How does a small protein hold on to a surface that is part grease and part charge? That was the problem posed by this site on a DUF2093 domain-containing protein from Hyphomicrobiales. Leucines, a proline and aromatic rings, which gain from being buried, lay among aspartates and an arginine, which give up their water only at a price.

The target had this sequence: MMNRFEGSSSREAKIRYLDGDFQVVLAGSHVICAVTGKPVPVDELRYWSVARQEAYVDAAASLEADRRAGVLPGQQP

The starting minibinder, 73 residues long, had this one: SIEETVEKLVKSHDDPSDVKAFMKLVRKGFPGYSDKFFEDTEKLVRKHGKGRIKSKDMLVELVAAIMLSMAAA

Predicted starting complex, target first:
């Protein structure tokens, strides 16, 4: 096992979000939750929006982003 | 509570990636909610977890969070 990663534990990754997957464009330790501003470790990243190209720390933040965008059921008259 | 009931239901569920089958259990476990409530819940579970639900823990977190959000709205 060889590991030559020059890690920066505070370096923000750049990620392209896709439907069901994501691509690491620039390696890093984390991304920033668009709702809470909290860091999300890339290996714990489970919630994101393809349309908004945003990541979220948890399910609640992901739902809040939908609420803010006006796309949750029951938000349209 | 919603969380406690969803946690109990997941124990009898085999494949955490089989959202449709789990939602059938959820529907049976919450008889006081409408068909539309569960239709909307399943749509949001698929939207926010599609292709990424690999564990029962994630399935419970996602379903419970969506149901709480829907019930509060």
């Amino acid at each position: 096992m060889m590991n030559r990663f020059e890690g920066s534990s505070s370096r923000e990754a750049k990620i392209r979000y896709l439907d069901g997957d994501f691509q690491v464009v620039l390696a890093g330790s984390h991304v920033i939750c668009a709702v809470t501003g909290k860091p999300v470790p890339v290996d714990e990243l489970r919630y994101w929006s393809v349309a908004r190209q945003e990541a979220y720390v948890d399910a609640a933040a992901s739902l809040e982003a939908d609420r803010r965008a006006g796309v949750l059921p029951g938000q349209q008259p | 509570s919603i969380e406690e009931t969803v946690e109990k239901l997941v124990k009898s569920h085999d494949d955490p990636s089989d959202v449709k089958a789990f939602m059938k259990l959820v529907r049976k476990g919450f008889p006081g909610y409408s068909d539309k409530f569960f239709e909307d819940t399943e749509k949001l579970v698929r939207k926010h977890g599609k292709g990424r639900i690999k564990s029962k823990d994630m399935l419970v977190e996602l379903v419970a969070a969506i149901m709480l959000s829907m019930a509060a709205a």

Every structure here was modeled, and every effect on binding was a prediction rather than a measurement. Each variant was made from the best binder so far, which I'll call the template, and was compared with it.

With glycine in place of Lys47, in the binder's third helix, predicted affinity for the target decreased. The lysine had formed a salt bridge with the target's Asp66, and the variant could not be placed on the target reliably. Glycine removes the charge and also tends to loosen a helix, so either effect could have been responsible.

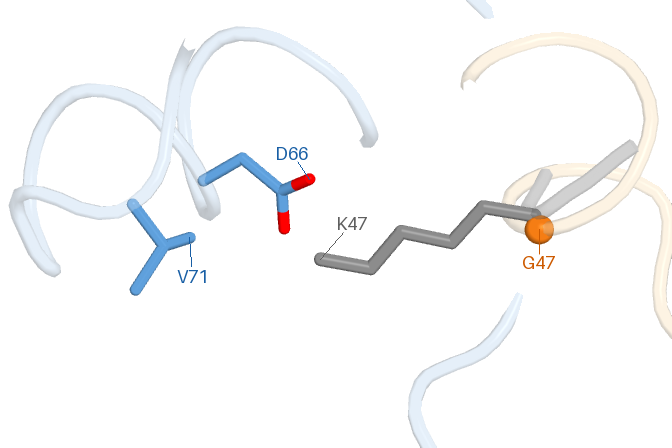
Glycine (orange) in place of Lys47 (gray), laid onto the template's pose, with the target's Asp66 and Val71 in blue. In every panel, a dashed line is a polar contact in that particular model; a bond that most other predictions lack is treated as absent in the text.

Given tyrosine in place of Lys50, the binder was expected to hold the target more weakly. From the loop after helix 3, the lysine had paired with the target's Asp19. A neutral ring cannot supply that charge pairing, a plausible cost, although the modeled complex was too uncertain to show where the ring went.

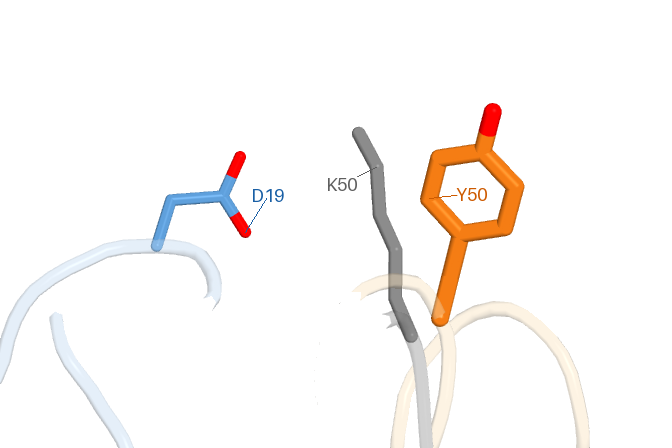
Tyrosine in place of Lys50, with the target's Asp19.

With glutamine in place of Gly51 and glycine in place of Ala65, the binder's predicted hold loosened. Gly51, in the loop, had made no lasting contact, while Ala65, in helix 4, had only grazed the target's Ala59 and Leu63. No dependable arrangement emerged, and such sparse contacts did not explain the loss or assign it to either mutation.

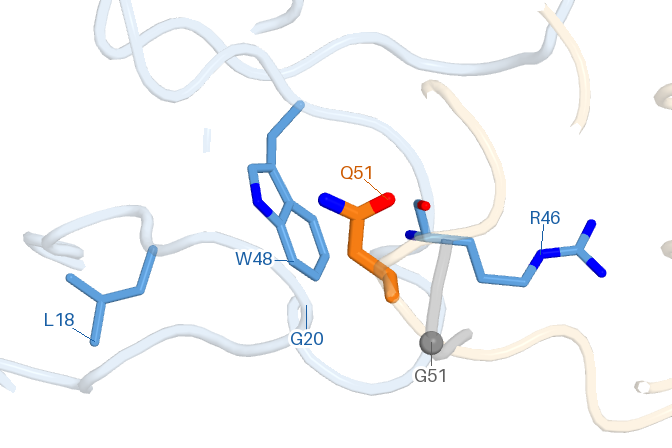
Glutamine in place of Gly51, laid onto the template's pose, with the target's Leu18, Gly20, Arg46 and Trp48.

Versus the template, the variant with leucine in place of Met58 was predicted to be the weaker binder. This helix 4 methionine had rested against the target's Arg46 and Tyr47, whereas the leucine's position remained unresolved. Both side chains are hydrophobic, so the site may have needed methionine's longer, unbranched shape.

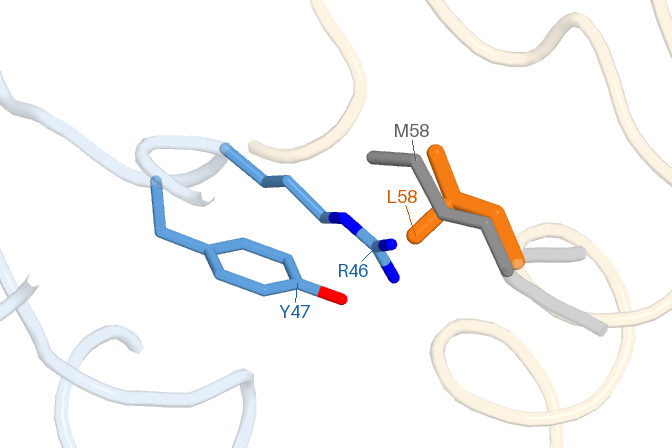
Leucine in place of Met58, with the target's Arg46 and Tyr47.

Carrying threonine in place of Ser69, the binder was predicted to attach far more firmly. Both residues, on helix 4, merely brushed the target's Leu63 and Leu72. The added methyl group may have suited those greasy neighbors, but the contacts did not account for so large a gain. This variant became the template.

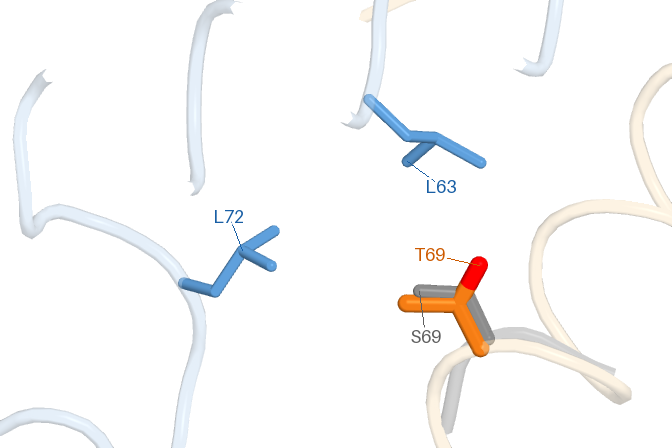
Threonine in place of Ser69, with the target's Leu63 and Leu72.

With glutamate in place of Met58 and phenylalanine in place of Met70, computed affinity fell sharply. On helix 4, Met58 had covered the target's Arg46 and Tyr47, and Met70 had lain against its Pro73. Two flexible, nonpolar side chains gave way to a charge and a rigid ring. The resulting complex was uncertain, and this variant alone could not apportion the blame.

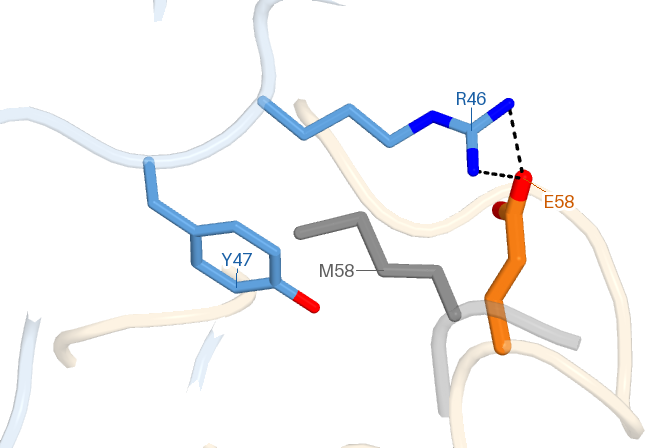
Glutamate in place of Met58, with the target's Arg46 and Tyr47.

Given phenylalanine in place of Glu61, the binder was expected to hold the target much more weakly. This helix 4 glutamate had nestled against the target's Tyr47 and Ala59, hydrogen bonding to the tyrosine and to the alanine's backbone. Phenylalanine can make neither bond, which may be why no convincing bound structure appeared.

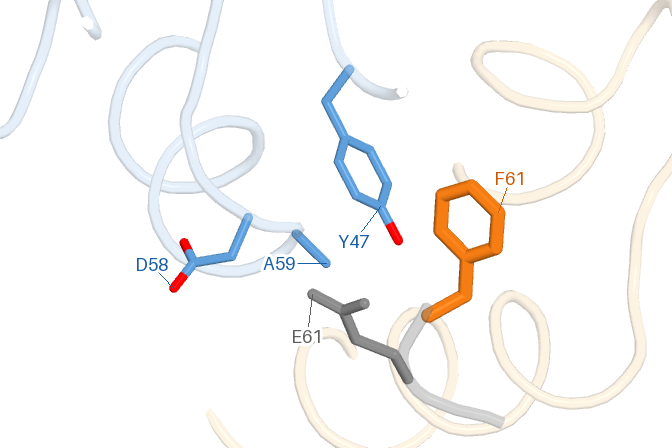
Phenylalanine in place of Glu61, laid onto the template's pose, with the target's Tyr47, Asp58 and Ala59.

With phenylalanine in place of Lys47, the predicted hold loosened greatly. Helix 3 again lacked the charge that had paired with the target's Asp66, and again the binder's placement was doubtful. Since a bulky ring was no better a substitute than glycine had been, the positive charge was probably what mattered.

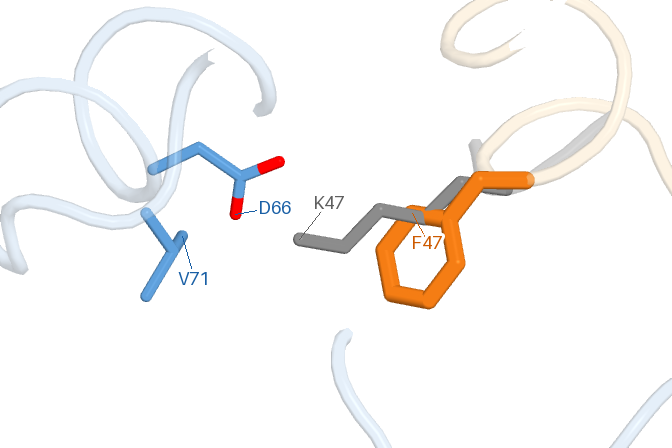
Phenylalanine in place of Lys47, with the target's Asp66 and Val71.

Versus the template, the variant with asparagine in place of Lys47 and glutamine in place of Gly51 was computed to be the weaker binder. The short, neutral asparagine lost the salt bridge to the target's Asp66 and found no regular partner. The glutamine skimmed the target's Gly20, just as the glycine had in this template. The missing bridge was the likelier cause, though the two mutations were not separated.

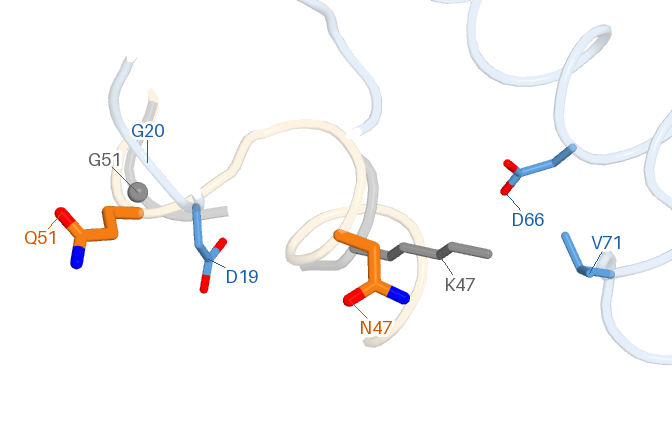
Asparagine in place of Lys47 and glutamine in place of Gly51, with the target's Asp19, Gly20, Asp66 and Val71.

Carrying only glutamate in place of Met58, the binder was predicted to attach less firmly. It traded packing against the target's Arg46 and Tyr47 for a salt bridge to that arginine, and its Thr69 settled onto the target's Leu63. But the binder's Arg52 lost a hydrogen bond to the backbone of target Arg46, and its Glu61 lost both bonding and packing with target Tyr47. The new salt bridge apparently did not repay the disruption around it. The loss was milder than when phenylalanine also replaced Met70, suggesting that the ring had carried its own cost.

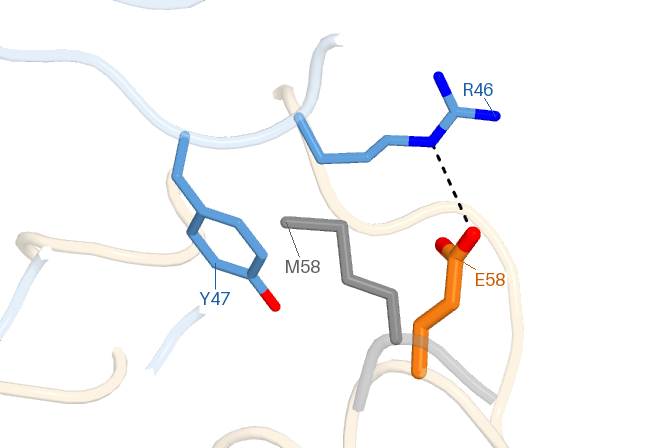
Glutamate in place of Met58, with the target's Arg46 and Tyr47.

With isoleucine in place of Thr69, predicted affinity decreased. Isoleucine packed against the target's Leu63, where threonine had made only glancing contact with that residue and with target Leu72, so the contacts did not explain the result. Perhaps this spot on helix 4 favored a modest side chain bearing both a methyl and a hydroxyl.

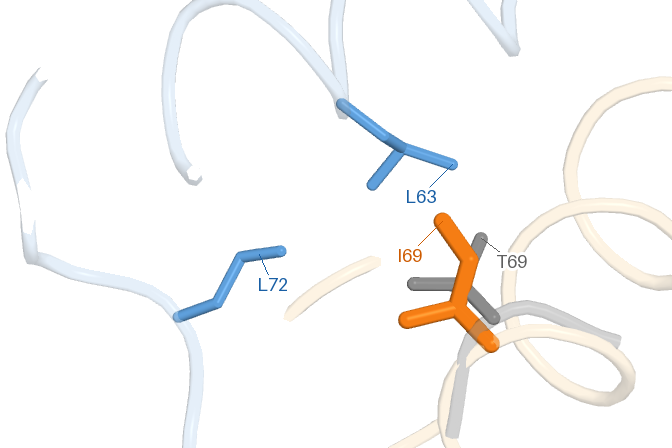
Isoleucine in place of Thr69, with the target's Leu63 and Leu72.

Given histidine in place of Lys50, the binder was expected to hold the target more tightly. This loop position changed partners, leaving the target's Asp19 to lie against its Trp48 and hydrogen bond to that residue's backbone. The binder's Arg52 exchanged its bond to the backbone of target Arg46 for a salt bridge with target Asp21, and the binder's Leu62 met the target's Tyr47. A compact ring with hydrogen-bonding nitrogens may have fitted where the larger tyrosine had not. His50 joined Thr69 in the template.

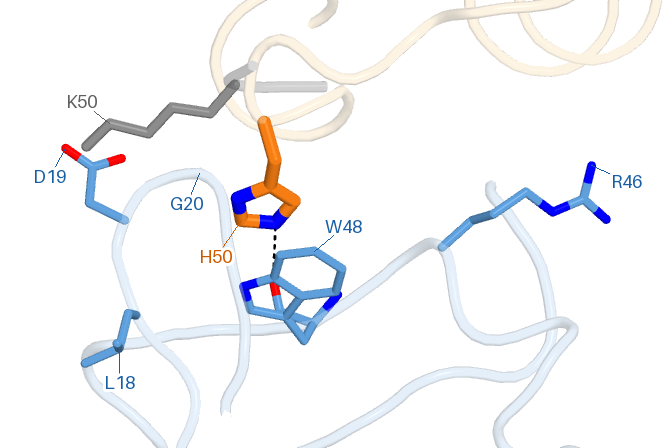
Histidine in place of Lys50, with the target's Leu18, Asp19, Gly20, Arg46 and Trp48.

With asparagine in place of His48 and lysine in place of His50, the modeled hold loosened greatly. On helix 3, asparagine kept the hydrogen bonds to the target's Ser62 and Asp66 but lost the ring's packing against those residues and target Leu63. Lys50 left the target's Trp48 for a salt bridge to its Asp19 and a backbone-to-backbone bond with its Gly20. The binder's Arg52 also leaned on that glycine and lost its bridge to target Asp21. Either mutation, or both, could have done the damage.

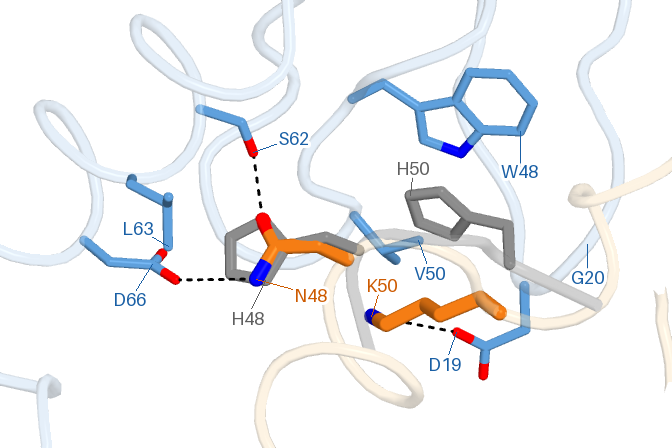
Asparagine in place of His48 and lysine in place of His50, with target residues including Asp19, Gly20, Trp48, Ser62, Leu63 and Asp66.

Versus the template, the variant with leucine in place of His50 was predicted to be much the weaker binder. Leucine's side chain cannot hydrogen bond, and it lay against the target's Asp19 instead of its Trp48. The binder's Arg52 lost target Asp21 and its Leu62 lost target Tyr47, although its Glu61 gained a salt bridge to target Arg46. Histidine therefore seemed to support its neighbors' contacts as well as making its own.

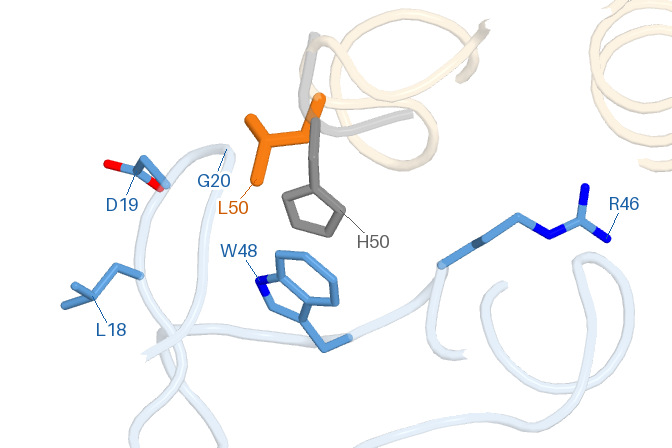
Leucine in place of His50, with the target's Leu18, Asp19, Gly20, Arg46 and Trp48.

Carrying lysine in place of Leu44, the binder was predicted to attach far less firmly. This helix 3 leucine had pressed against the target's Leu72 and Pro73. Lysine kept only the proline, and the binder's Asp40 lost its own contact with that ring. A charged side chain was probably a poor match for so nonpolar a patch.

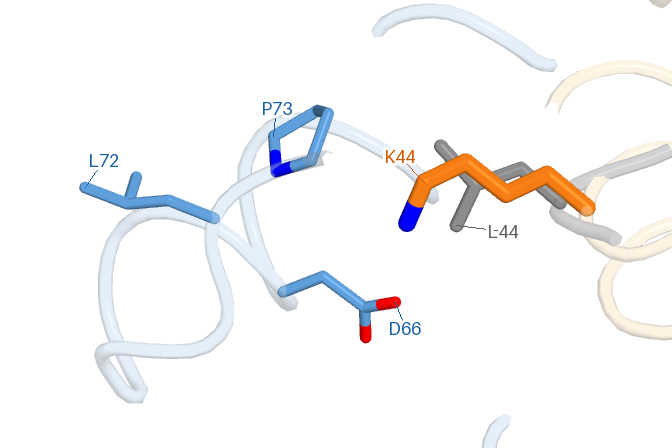
Lysine in place of Leu44, with the target's Asp66, Leu72 and Pro73.

With serine in place of Glu61, computed affinity dropped steeply. The hydrogen bonds and packing with the target's Tyr47 and Ala59 dwindled to a faint touch on the alanine, and a new bond from the binder's His50 to target Trp48 did not compensate. Serine is polar, but it was presumably too short to reach the glutamate's partners.

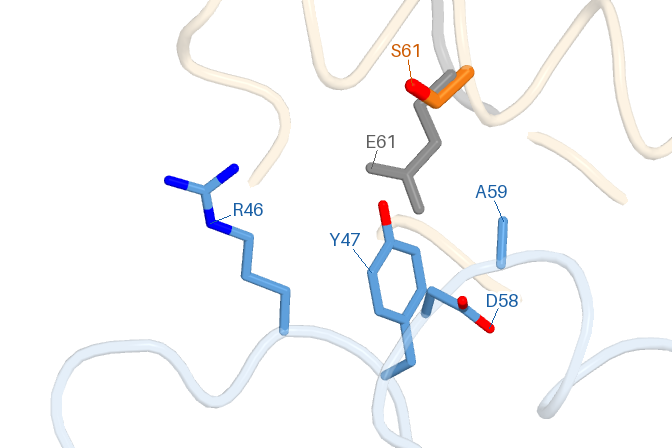
Serine in place of Glu61, with the target's Arg46, Tyr47, Asp58 and Ala59.

Given methionine in place of Glu61, the binder was expected to hold the target much more weakly. Methionine has the reach but lacks the carboxylate that had bonded to the target's Tyr47 and the backbone of its Ala59, and it yielded no trustworthy complex. Taken with phenylalanine and serine, this suggested that the position needed both length and a strong hydrogen bond acceptor.

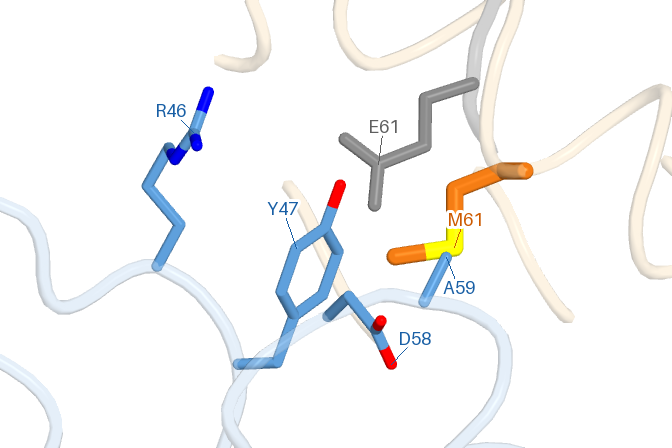
Methionine in place of Glu61, laid onto the template's pose, with the target's Arg46, Tyr47, Asp58 and Ala59.

With alanine in place of Arg52, the predicted hold loosened. From the binder's loop, arginine had bonded to the backbone of the target's Gly20, paired with its Asp21 and rested on its Trp48. Alanine kept no consistent contact, most likely because a methyl group offers neither the length nor the charge.

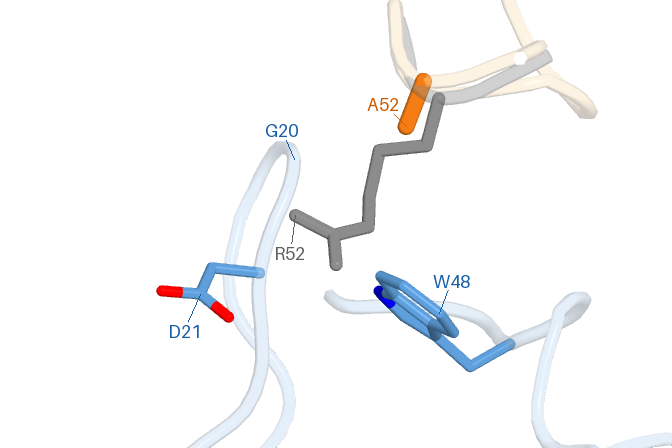
Alanine in place of Arg52, with the target's Gly20, Asp21 and Trp48.

Versus the template, the variant with serine in place of Ile66 and glutamine in place of Ala73 was predicted to be the stronger binder. On helix 4, serine scarcely reached the target's Leu63, where isoleucine had packed, but the binder's Leu44 and Thr69 now closed against that leucine. At the chain's end, where alanine had lacked a stable partner, glutamine lay on the target's Leu72 and hydrogen bonded to the backbone of its Pro73. The binder's Glu61 also gained a salt bridge to target Arg46. Neither mutation was tried alone, so the credit belonged to the pair, and both were kept.

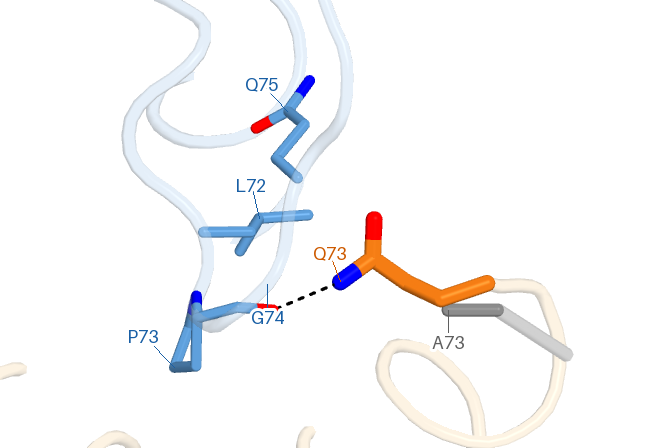
Glutamine in place of Ala73, with the target's Leu72, Pro73, Gly74 and Gln75.

That variant, carrying His50, Ser66, Thr69 and Gln73, was the best overall. Its interface was modeled with confidence, and it was predicted to bind far better than the starting design.

Its sequence was: SIEETVEKLVKSHDDPSDVKAFMKLVRKGFPGYSDKFFEDTEKLVRKHGHGRIKSKDMLVELVAASMLTMAAQ

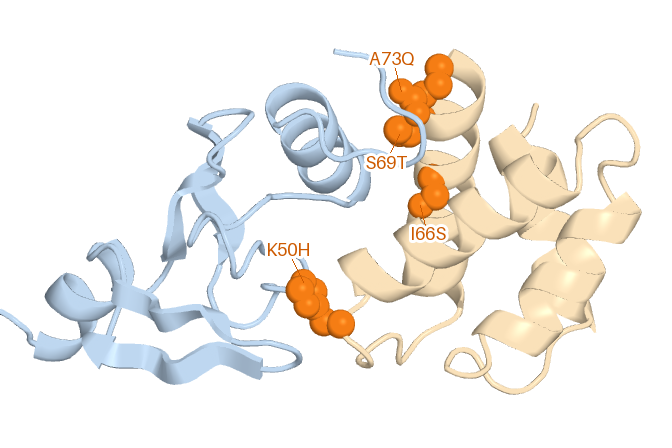
The whole final complex, with the target in pale blue, the binder in pale orange and the side chains that differ from the start as orange spheres.

So what did this target want from a binder? On helix 3, the predictions favored a nonpolar Leu44 against the target's Leu63, Leu72 and Pro73, a positive Lys47 for its Asp66, and a His48 that both bonded and packed around its Ser62 and Asp66. In the binder's loop, they favored His50 on the target's Trp48, beside an Arg52 long enough to reach the target's Asp21. On helix 4, they favored a flexible Met58 and the carboxylate of Glu61 facing the target's Arg46 and Tyr47, a small Thr69 beside its leucines, and probably Met70 on its Pro73. The binder's Ser66 and Gln73 were favored as a pair.

The predictions argued against a positive charge at binder position 44, a neutral residue at 47, tyrosine or leucine at 50, alanine at 52, leucine or glutamate at 58, and a short or greasy side chain at 61. They also warned against judging a mutation by one attractive contact, since a new salt bridge at 58 and closer packing by isoleucine at 69 each came with weaker predicted binding.